The target is the molybdenum-pterin-binding protein from Burkholderiales.

Target sequence: MQTSARNHLQGKVHAVHDGAVNTEVVLDLGEGQHLVAIVTKDSAHRLGLAAGKSAWALVKASWPILVEGAAPATSARNTLCGTIKAVTTGAVNTEVVLGLKGGAELVVMITTGSEKTLGLKVGDAACALIKATHVILGVD

Starting minibinder sequence: SNPAEEASAADFAEEMLTIIQARIDKGKVTSTQLAKGTLGIVHQIIDQLKEFKHQTARTKRLLKMGKKYFGQLQVRMAELKKADAAANQ

In silico complex, binder last:
Amino acid sequence: MQTSARNHLQGKVHAVHDGAVNTEVVLDLGEGQHLVAIVTKDSAHRLGLAAGKSAWALVKASWPILVEGAAPATSARNTLCGTIKAVTTGAVNTEVVLGLKGGAELVVMITTGSEKTLGLKVGDAACALIKATHVILGVD
Amino acid sequence: SNPAEEASAADFAEEMLTIIQARIDKGKVTSTQLAKGTLGIVHQIIDQLKEFKHQTARTKRLLKMGKKYFGQLQVRMAELKKADAAANQ
Repeated sequence: MQTSARNHLQGKVHAVHDGAVNTEVVLDLGEGQHLVAIVTKDSAHRLGLAAGKSAWALVKASWPILVEGAAPATSARNTLCGTIKAVTTGAVNTEVVLGLKGGAELVVMITTGSEKTLGLKVGDAACALIKATHVILGVD
Repeated sequence: SNPAEEASAADFAEEMLTIIQARIDKGKVTSTQLAKGTLGIVHQIIDQLKEFKHQTARTKRLLKMGKKYFGQLQVRMAELKKADAAANQ
């Protein structure tokens, strides 16, 4: 399986924080889960992003870093935790489906070598680390 | 991936490796669970960097850093496992 799959996470804007160059948007995914995106001020303006607005997030499957065990403090603004629902091993790449609270799923593409080293199994608890600038926001 | 995407990924890798180096040096990897999580992060960073189409001097430097920290974390994991076994006697 190639890395063309995209994660589409529906949410509602919880907060918008303007910076000097960029705008930080906190998207509420439900079930106490939040996703932080950093977008340009121009993009936030054009999309009309404000608290209460419905929005969705796109995250490429190859961008998250998958963590089993305890996640150390890092510069990644997003930690989405759940249970591994599926592991589909390919020759070069492995697709991992992480089940989140409320039935949402996150697809993470890693190398098959990483899968073997991490010892990933269906049923394991895991977290996905996602950089805020790797979150693409859109509106309907 | 294109050069701009690889530059962004390299920036992220460098930020995370710098934080991980500091945690190793300051003795902050204090449990087998933290060691496991940290090892997994470094391993995936190494794999991401290896997949870049443009193997710049920066990318090669970051790979060397990642491999060094991975080795140090493996040693730390072994130490923590021995300490856990001794504490359970």

All structures and outcomes described here come from computational prediction rather than measurement, and real binding may differ.

## Trial 1: L34T

In the binder's second helix, L34 rests against A70 in a target loop. As a result of L34T, predicted affinity holds, and the starting design remains the parent. The shorter, more polar threonine makes no lasting contact with the target, which suggests that leucine's contact with A70 contributes little.

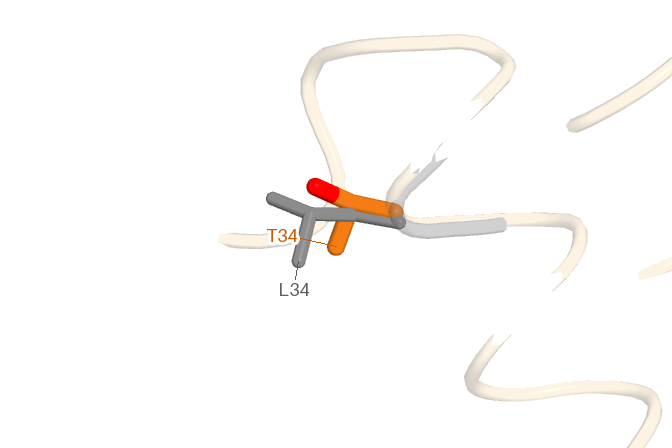
L34T, with the old side chain in gray overlaid on the new in orange; target residues, blue in close-ups, are too distant to appear here. Here and below, any dashes link polar atoms that lie close in one sampled model; the text goes by what most predictions agree on, which may be fewer bonds.

## Trial 2: L34V

L34V replaces the same leucine, beside target A70, with a smaller hydrocarbon. In essence, the substitution moves predicted binding neither way, and the parent is retained. Valine also falls short of the target, so shortening this side chain appears tolerable whether the replacement is polar or nonpolar.

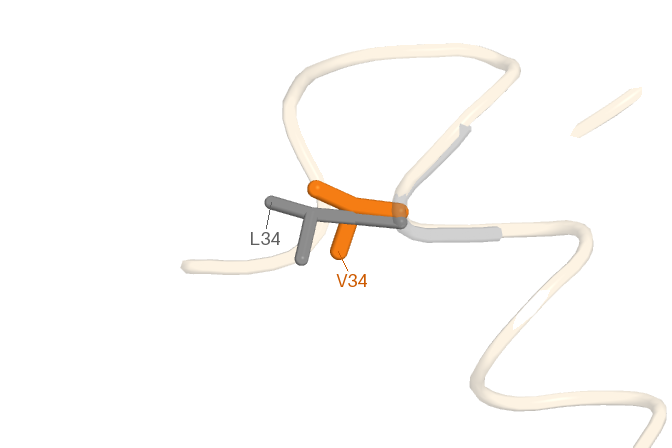
L34V, with the old binder overlaid on the new pose and no target residue near enough to draw.

## Trial 3: A9R

A9, in the binder's first helix, has no steady partner on the target. For binding to the target, A9R is predicted to be highly beneficial, and the variant becomes the parent.

Arginine lies against target W63 and hydrogen-bonds to the backbone of target S62, while binder F12 gains contact with target L129 and H134. The likely advantage is reach combined with polarity: a long side chain can run along the tryptophan ring and still present a donor to the loop backbone.

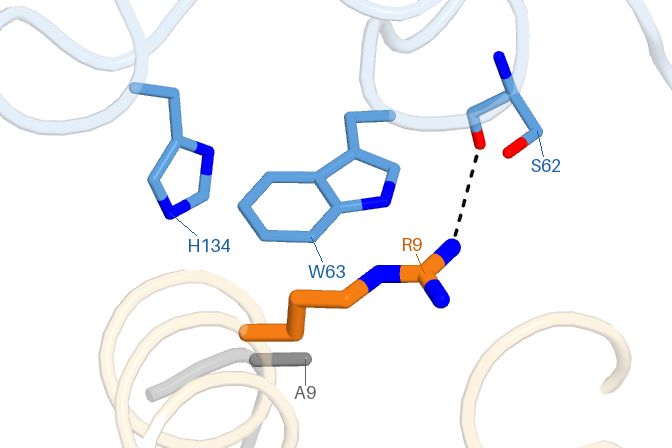
A9R with target S62, W63 and H134.

## Trial 4: Q44F

Q44, in the binder's second helix, touches target I65, L66 and I110 and hydrogen-bonds to the L66 backbone. As a result of Q44F, predicted affinity decreases, so the parent keeps glutamine. The ring preserves the packing and extends it to target S114 and L118, but cannot form the hydrogen bond. Broader contact apparently fails to compensate for leaving a polar group on the target strand without its partner.

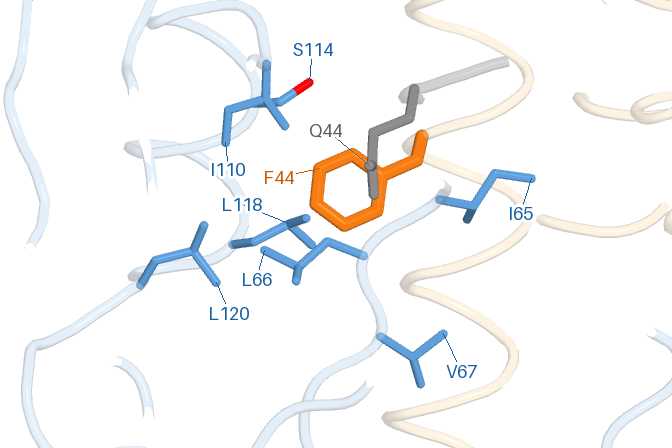
Q44F among target residues including I65, L66, I110, S114 and L118.

## Trial 5: Q44V

Q44V puts a short, branched side chain where the binder's glutamine meets target I65, L66 and I110. The substitution pushes predicted binding downward and is set aside. Valine touches only I65, and the binder's first helix loses some packing as well. The probable cost is the missing bond to the L66 backbone, compounded by poorer filling of the site.

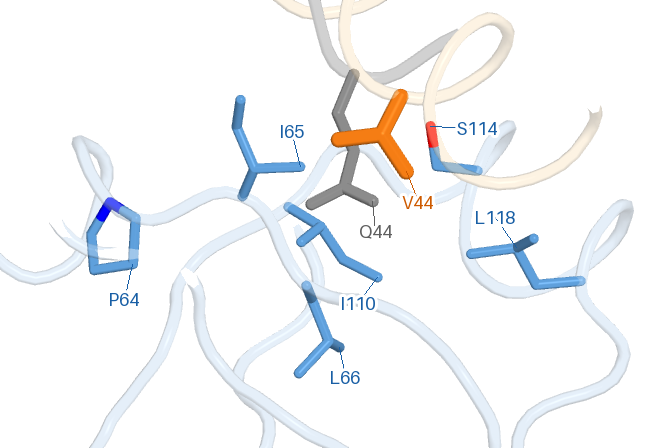
Q44V with nearby target residues, including I65, L66 and I110.

## Trial 6: E5D

Near the start of the first helix, binder E5 forms a salt bridge with target K60 and leans on target W63. For binding, E5D is predicted to be neutral, and the parent is unchanged. Aspartate preserves both interactions despite being a methylene shorter, perhaps because the flexible lysine adjusts to meet it.

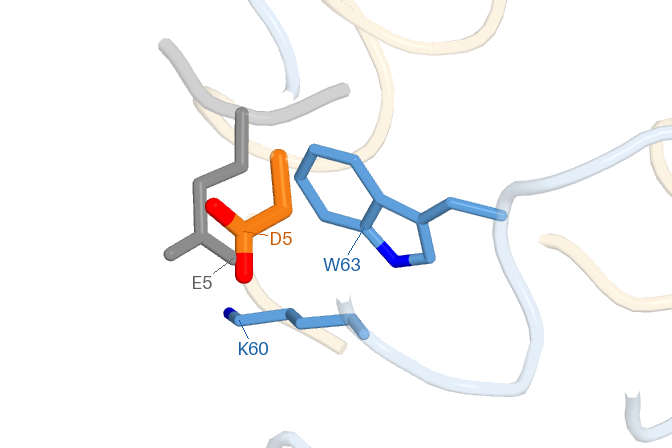
E5D with target K60 and W63.

## Trial 7: R9K

Binder R9 lies against target W63 and bonds to the backbone of target S62. As a result of R9K, expected affinity decreases, and arginine stays. Lysine retains the positive charge and the W63 contact but loses the hydrogen bond. Charge alone therefore seems insufficient, and arginine's longer reach and planar array of donors probably matter.

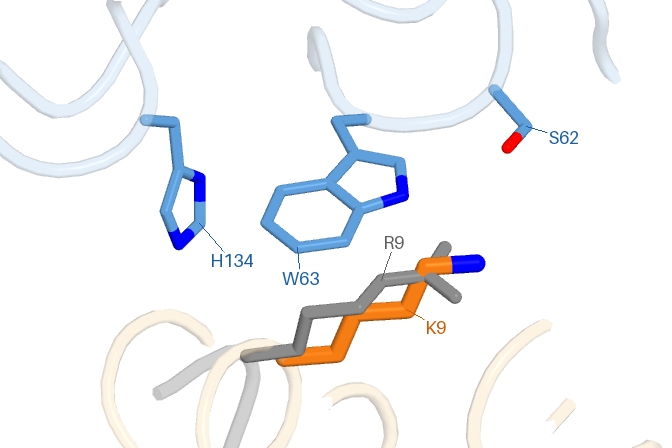
R9K beside target S62, W63 and H134.

## Trial 8: E5L

E5L removes the charge from the binder residue that pairs with target K60 and touches target W63. Overall, it pushes modelled binding downward and is not carried forward.

Leucine still contacts W63 but forms no salt bridge. Hydrogen bonds also disappear elsewhere, between binder R9 and target S62 and between binder H43 and target S114. The decline may owe more to these indirect changes than to the lost charge.

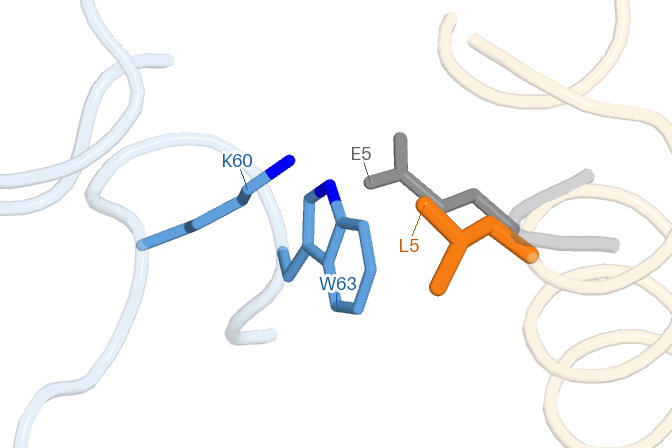
E5L beside target K60 and W63.

## Trial 9: R9I

R9I exchanges the binder arginine that engages target S62 and W63 for a branched hydrocarbon. For binding to the target, the substitution is predicted to be detrimental, and the parent stands. Isoleucine meets W63 but offers no donor to the S62 backbone. As with lysine, contact with the tryptophan seems to supply only part of what arginine provides.

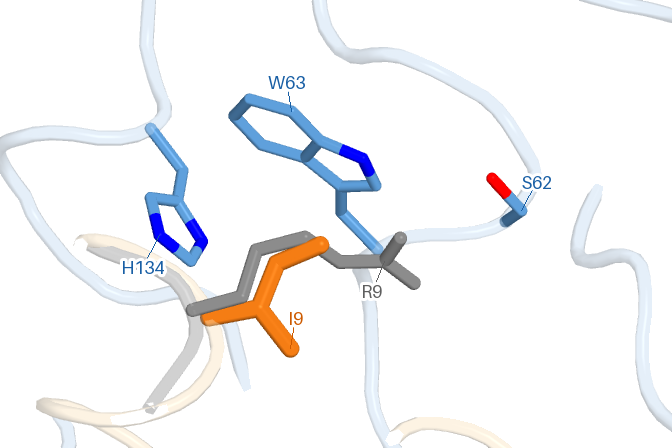
R9I with target S62, W63 and H134.

## Trial 10: Q44W

Binder Q44 sits against target I65, L66 and I110, with its amide bonded to the L66 backbone. As a result of Q44W, computed affinity decreases, and glutamine is retained. Tryptophan touches only I65, and although its ring carries a donor, it does not reproduce the backbone bond. Binder R9 also loses its bond to target S62, suggesting that the bulky ring disturbs how the binder sits.

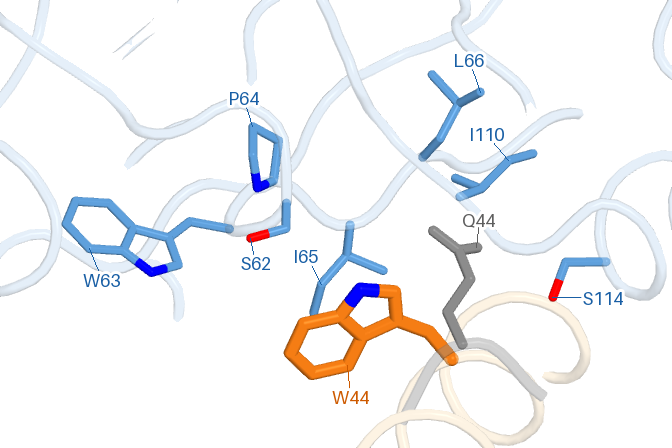
Q44W among target residues including S62, W63, I65 and L66.

## Trial 11: K36L

K36, in the binder's second helix, forms a salt bridge with target E68. On balance, K36L leaves predicted binding where it was, and the parent keeps lysine. Leucine gives up the ion pair and only grazes target T117 and L118. The bridge seems to be worth little, as is common when charged groups can interact with water instead.

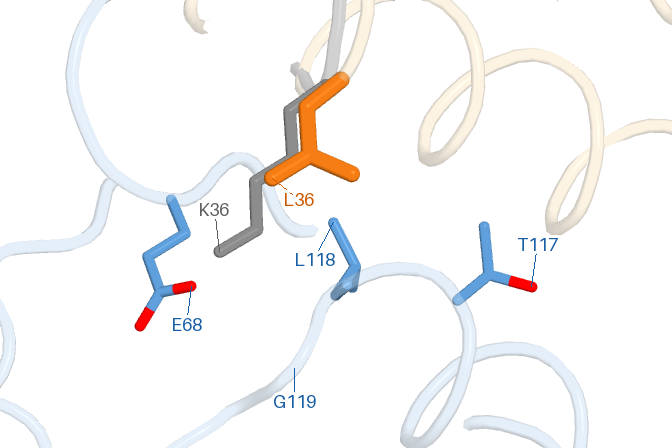
K36L with target E68, T117, L118 and G119.

## Trial 12: F12Y

F12, in the binder's first helix, nestles among target I65, A76, L129, K131 and H134. For binding, F12Y is predicted to be severely detrimental, and phenylalanine stays.

Tyrosine gains a hydrogen bond to the L129 backbone but loses the packing against A76 and L129, and binder R9 no longer bonds to target S62. A plausible reading is that this snug, largely nonpolar site admits the hydroxyl only by displacing the ring. A new hydrogen bond need not repay the packing it disrupts.

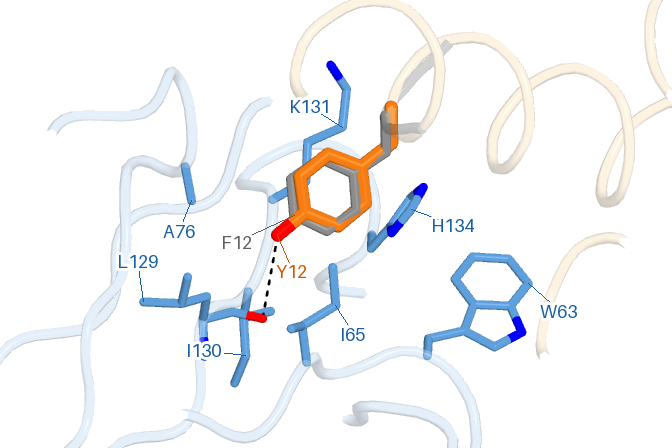
F12Y among target residues including I65, A76, L129, K131 and H134.

## Trial 13: K36E

K36E reverses the charge of the binder lysine that pairs with target E68. As a result, predicted affinity decreases, and the variant is dropped. Glutamate finds no stable contact on the target. Since leucine loses the same salt bridge without penalty, repulsion from E68 is the likelier cause.

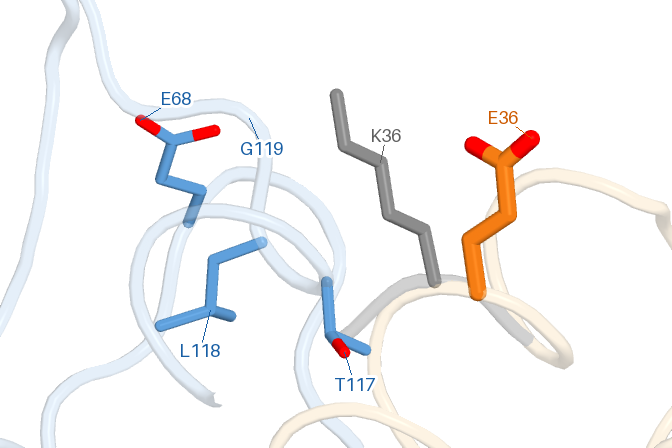
K36E beside target E68, T117, L118 and G119.

## Trial 14: T38Y

T38, in the binder's second helix, only brushes target P72. In essence, T38Y pushes predicted binding upward, and this variant becomes the parent.

Tyrosine lies against target P72 and A73 and hydrogen-bonds to the A73 backbone, although binder R23 loses its own contact with P72. Aromatic rings pair well with proline, and the gain probably comes from a side chain long enough to cover this loop while placing its hydroxyl at the backbone.

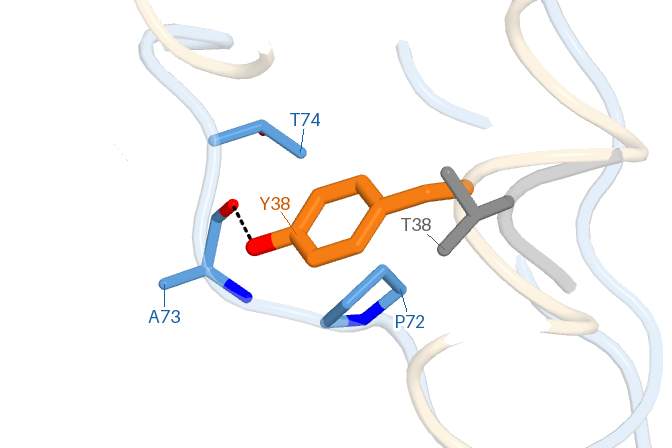
T38Y with target P72, A73 and T74.

## Trial 15: I19F

In the current parent, I19 of the first helix touches target T74. For binding to the target, I19F is predicted to be beneficial, and it is carried forward.

Phenylalanine spreads across target A73, T74 and S75, on the same loop that binder Y38 engages. Its broad, flat face probably covers these small residues better than isoleucine does. The gain comes despite lost contacts between binder M16 and target I65 and between binder H43 and target S114.

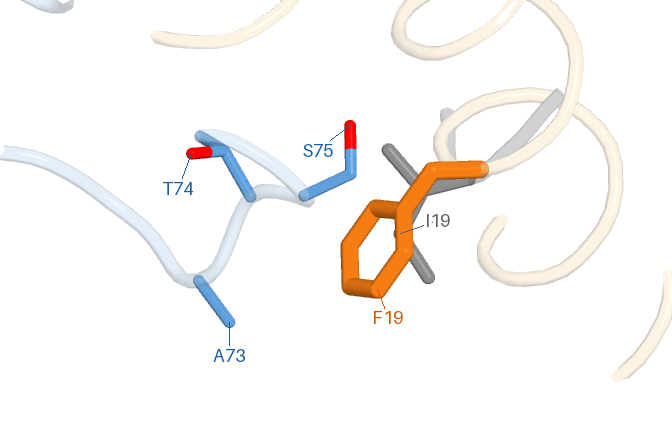
I19F with target A73, T74 and S75.

## Trial 16: E5V

Binder E5 still pairs with target K60 and rests on target W63. With E5V, expected affinity holds, and the parent keeps glutamate. Valine maintains the W63 contact without the salt bridge, so the bridge appears dispensable here. Unlike E5L, this substitution spares the bond from binder R9 to target S62. That may explain the difference, though the two trials also have different parents.

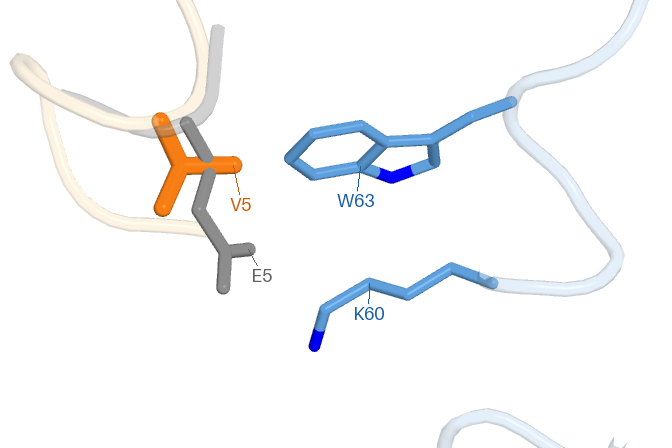
E5V with target K60 and W63.

## Trial 17: R9Q

R9Q places a neutral amide where the binder's arginine touches target W63 and bonds to target S62. The substitution pushes predicted binding downward and is not adopted. Glutamine keeps the W63 contact but misses the S62 backbone, presumably for lack of reach. No other contacts change, making this the clearest indication that the backbone bond matters.

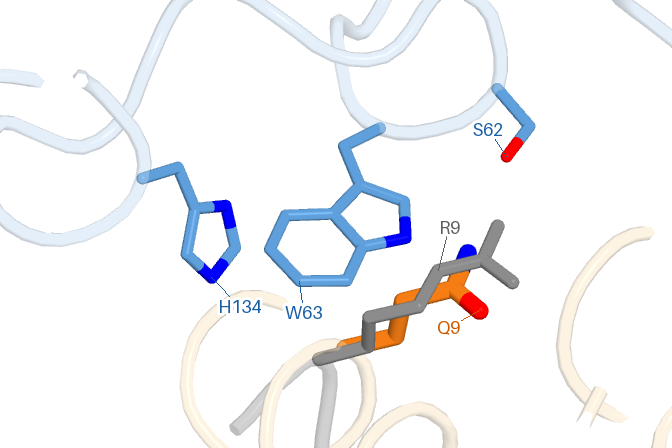
R9Q beside target S62, W63 and H134.

## Trial 18: E51Y

E51, in the binder's second helix, makes only glancing contact with target N93 and T111. For binding, E51Y is predicted to be neutral, and the parent is retained. Tyrosine settles against target V92 and T111, and binder H43 regains its hydrogen bond to target S114. The contacts do not explain why these additions bring no benefit.

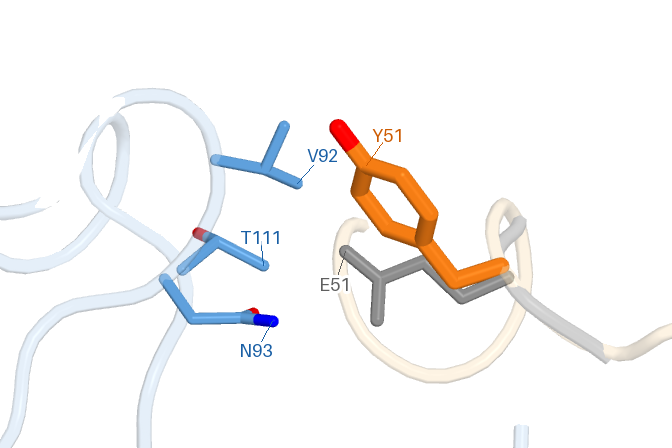
E51Y with target V92, N93 and T111.

## The final design

The best design carries A9R/I19F/T38Y and is predicted to bind far better than the starting design, with a confidently modelled interface.

Final sequence: SNPAEEASRADFAEEMLTFIQARIDKGKVTSTQLAKGYLGIVHQIIDQLKEFKHQTARTKRLLKMGKKYFGQLQVRMAELKKADAAANQ

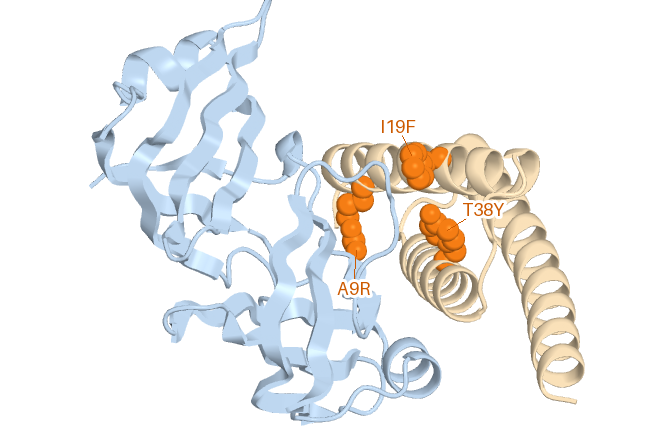
The final complex, with the target in pale blue, the binder in pale orange and the side chains introduced by A9R/I19F/T38Y as orange spheres.

## What the target wants from a binder

The predictions favor polar side chains that reach the target's backbone: arginine at binder position 9, which bonds to target S62 while lying against W63, and glutamine at position 44, which bonds to target L66. Every replacement tried at either position loses that bond and lowers predicted affinity.

They also favor aromatic rings matched to their sites. Binder position 12 calls for phenylalanine among target I65, A76 and L129, while phenylalanine at 19 and tyrosine at 38 together cover the target loop from P72 to S75. Binder I41 adds nonpolar packing, and binder H43 and D47 bond to polar target side chains or backbone around T111 to T117, though no trial tests these positions.

Binder positions 5, 34, 36 and 51 are more permissive, each accepting at least one substitution with little predicted effect. The changes to avoid are shorter side chains at 9, hydrophobic replacements at 44, a negative charge at 36 facing target E68, leucine at 5 and, above all, tyrosine at 12.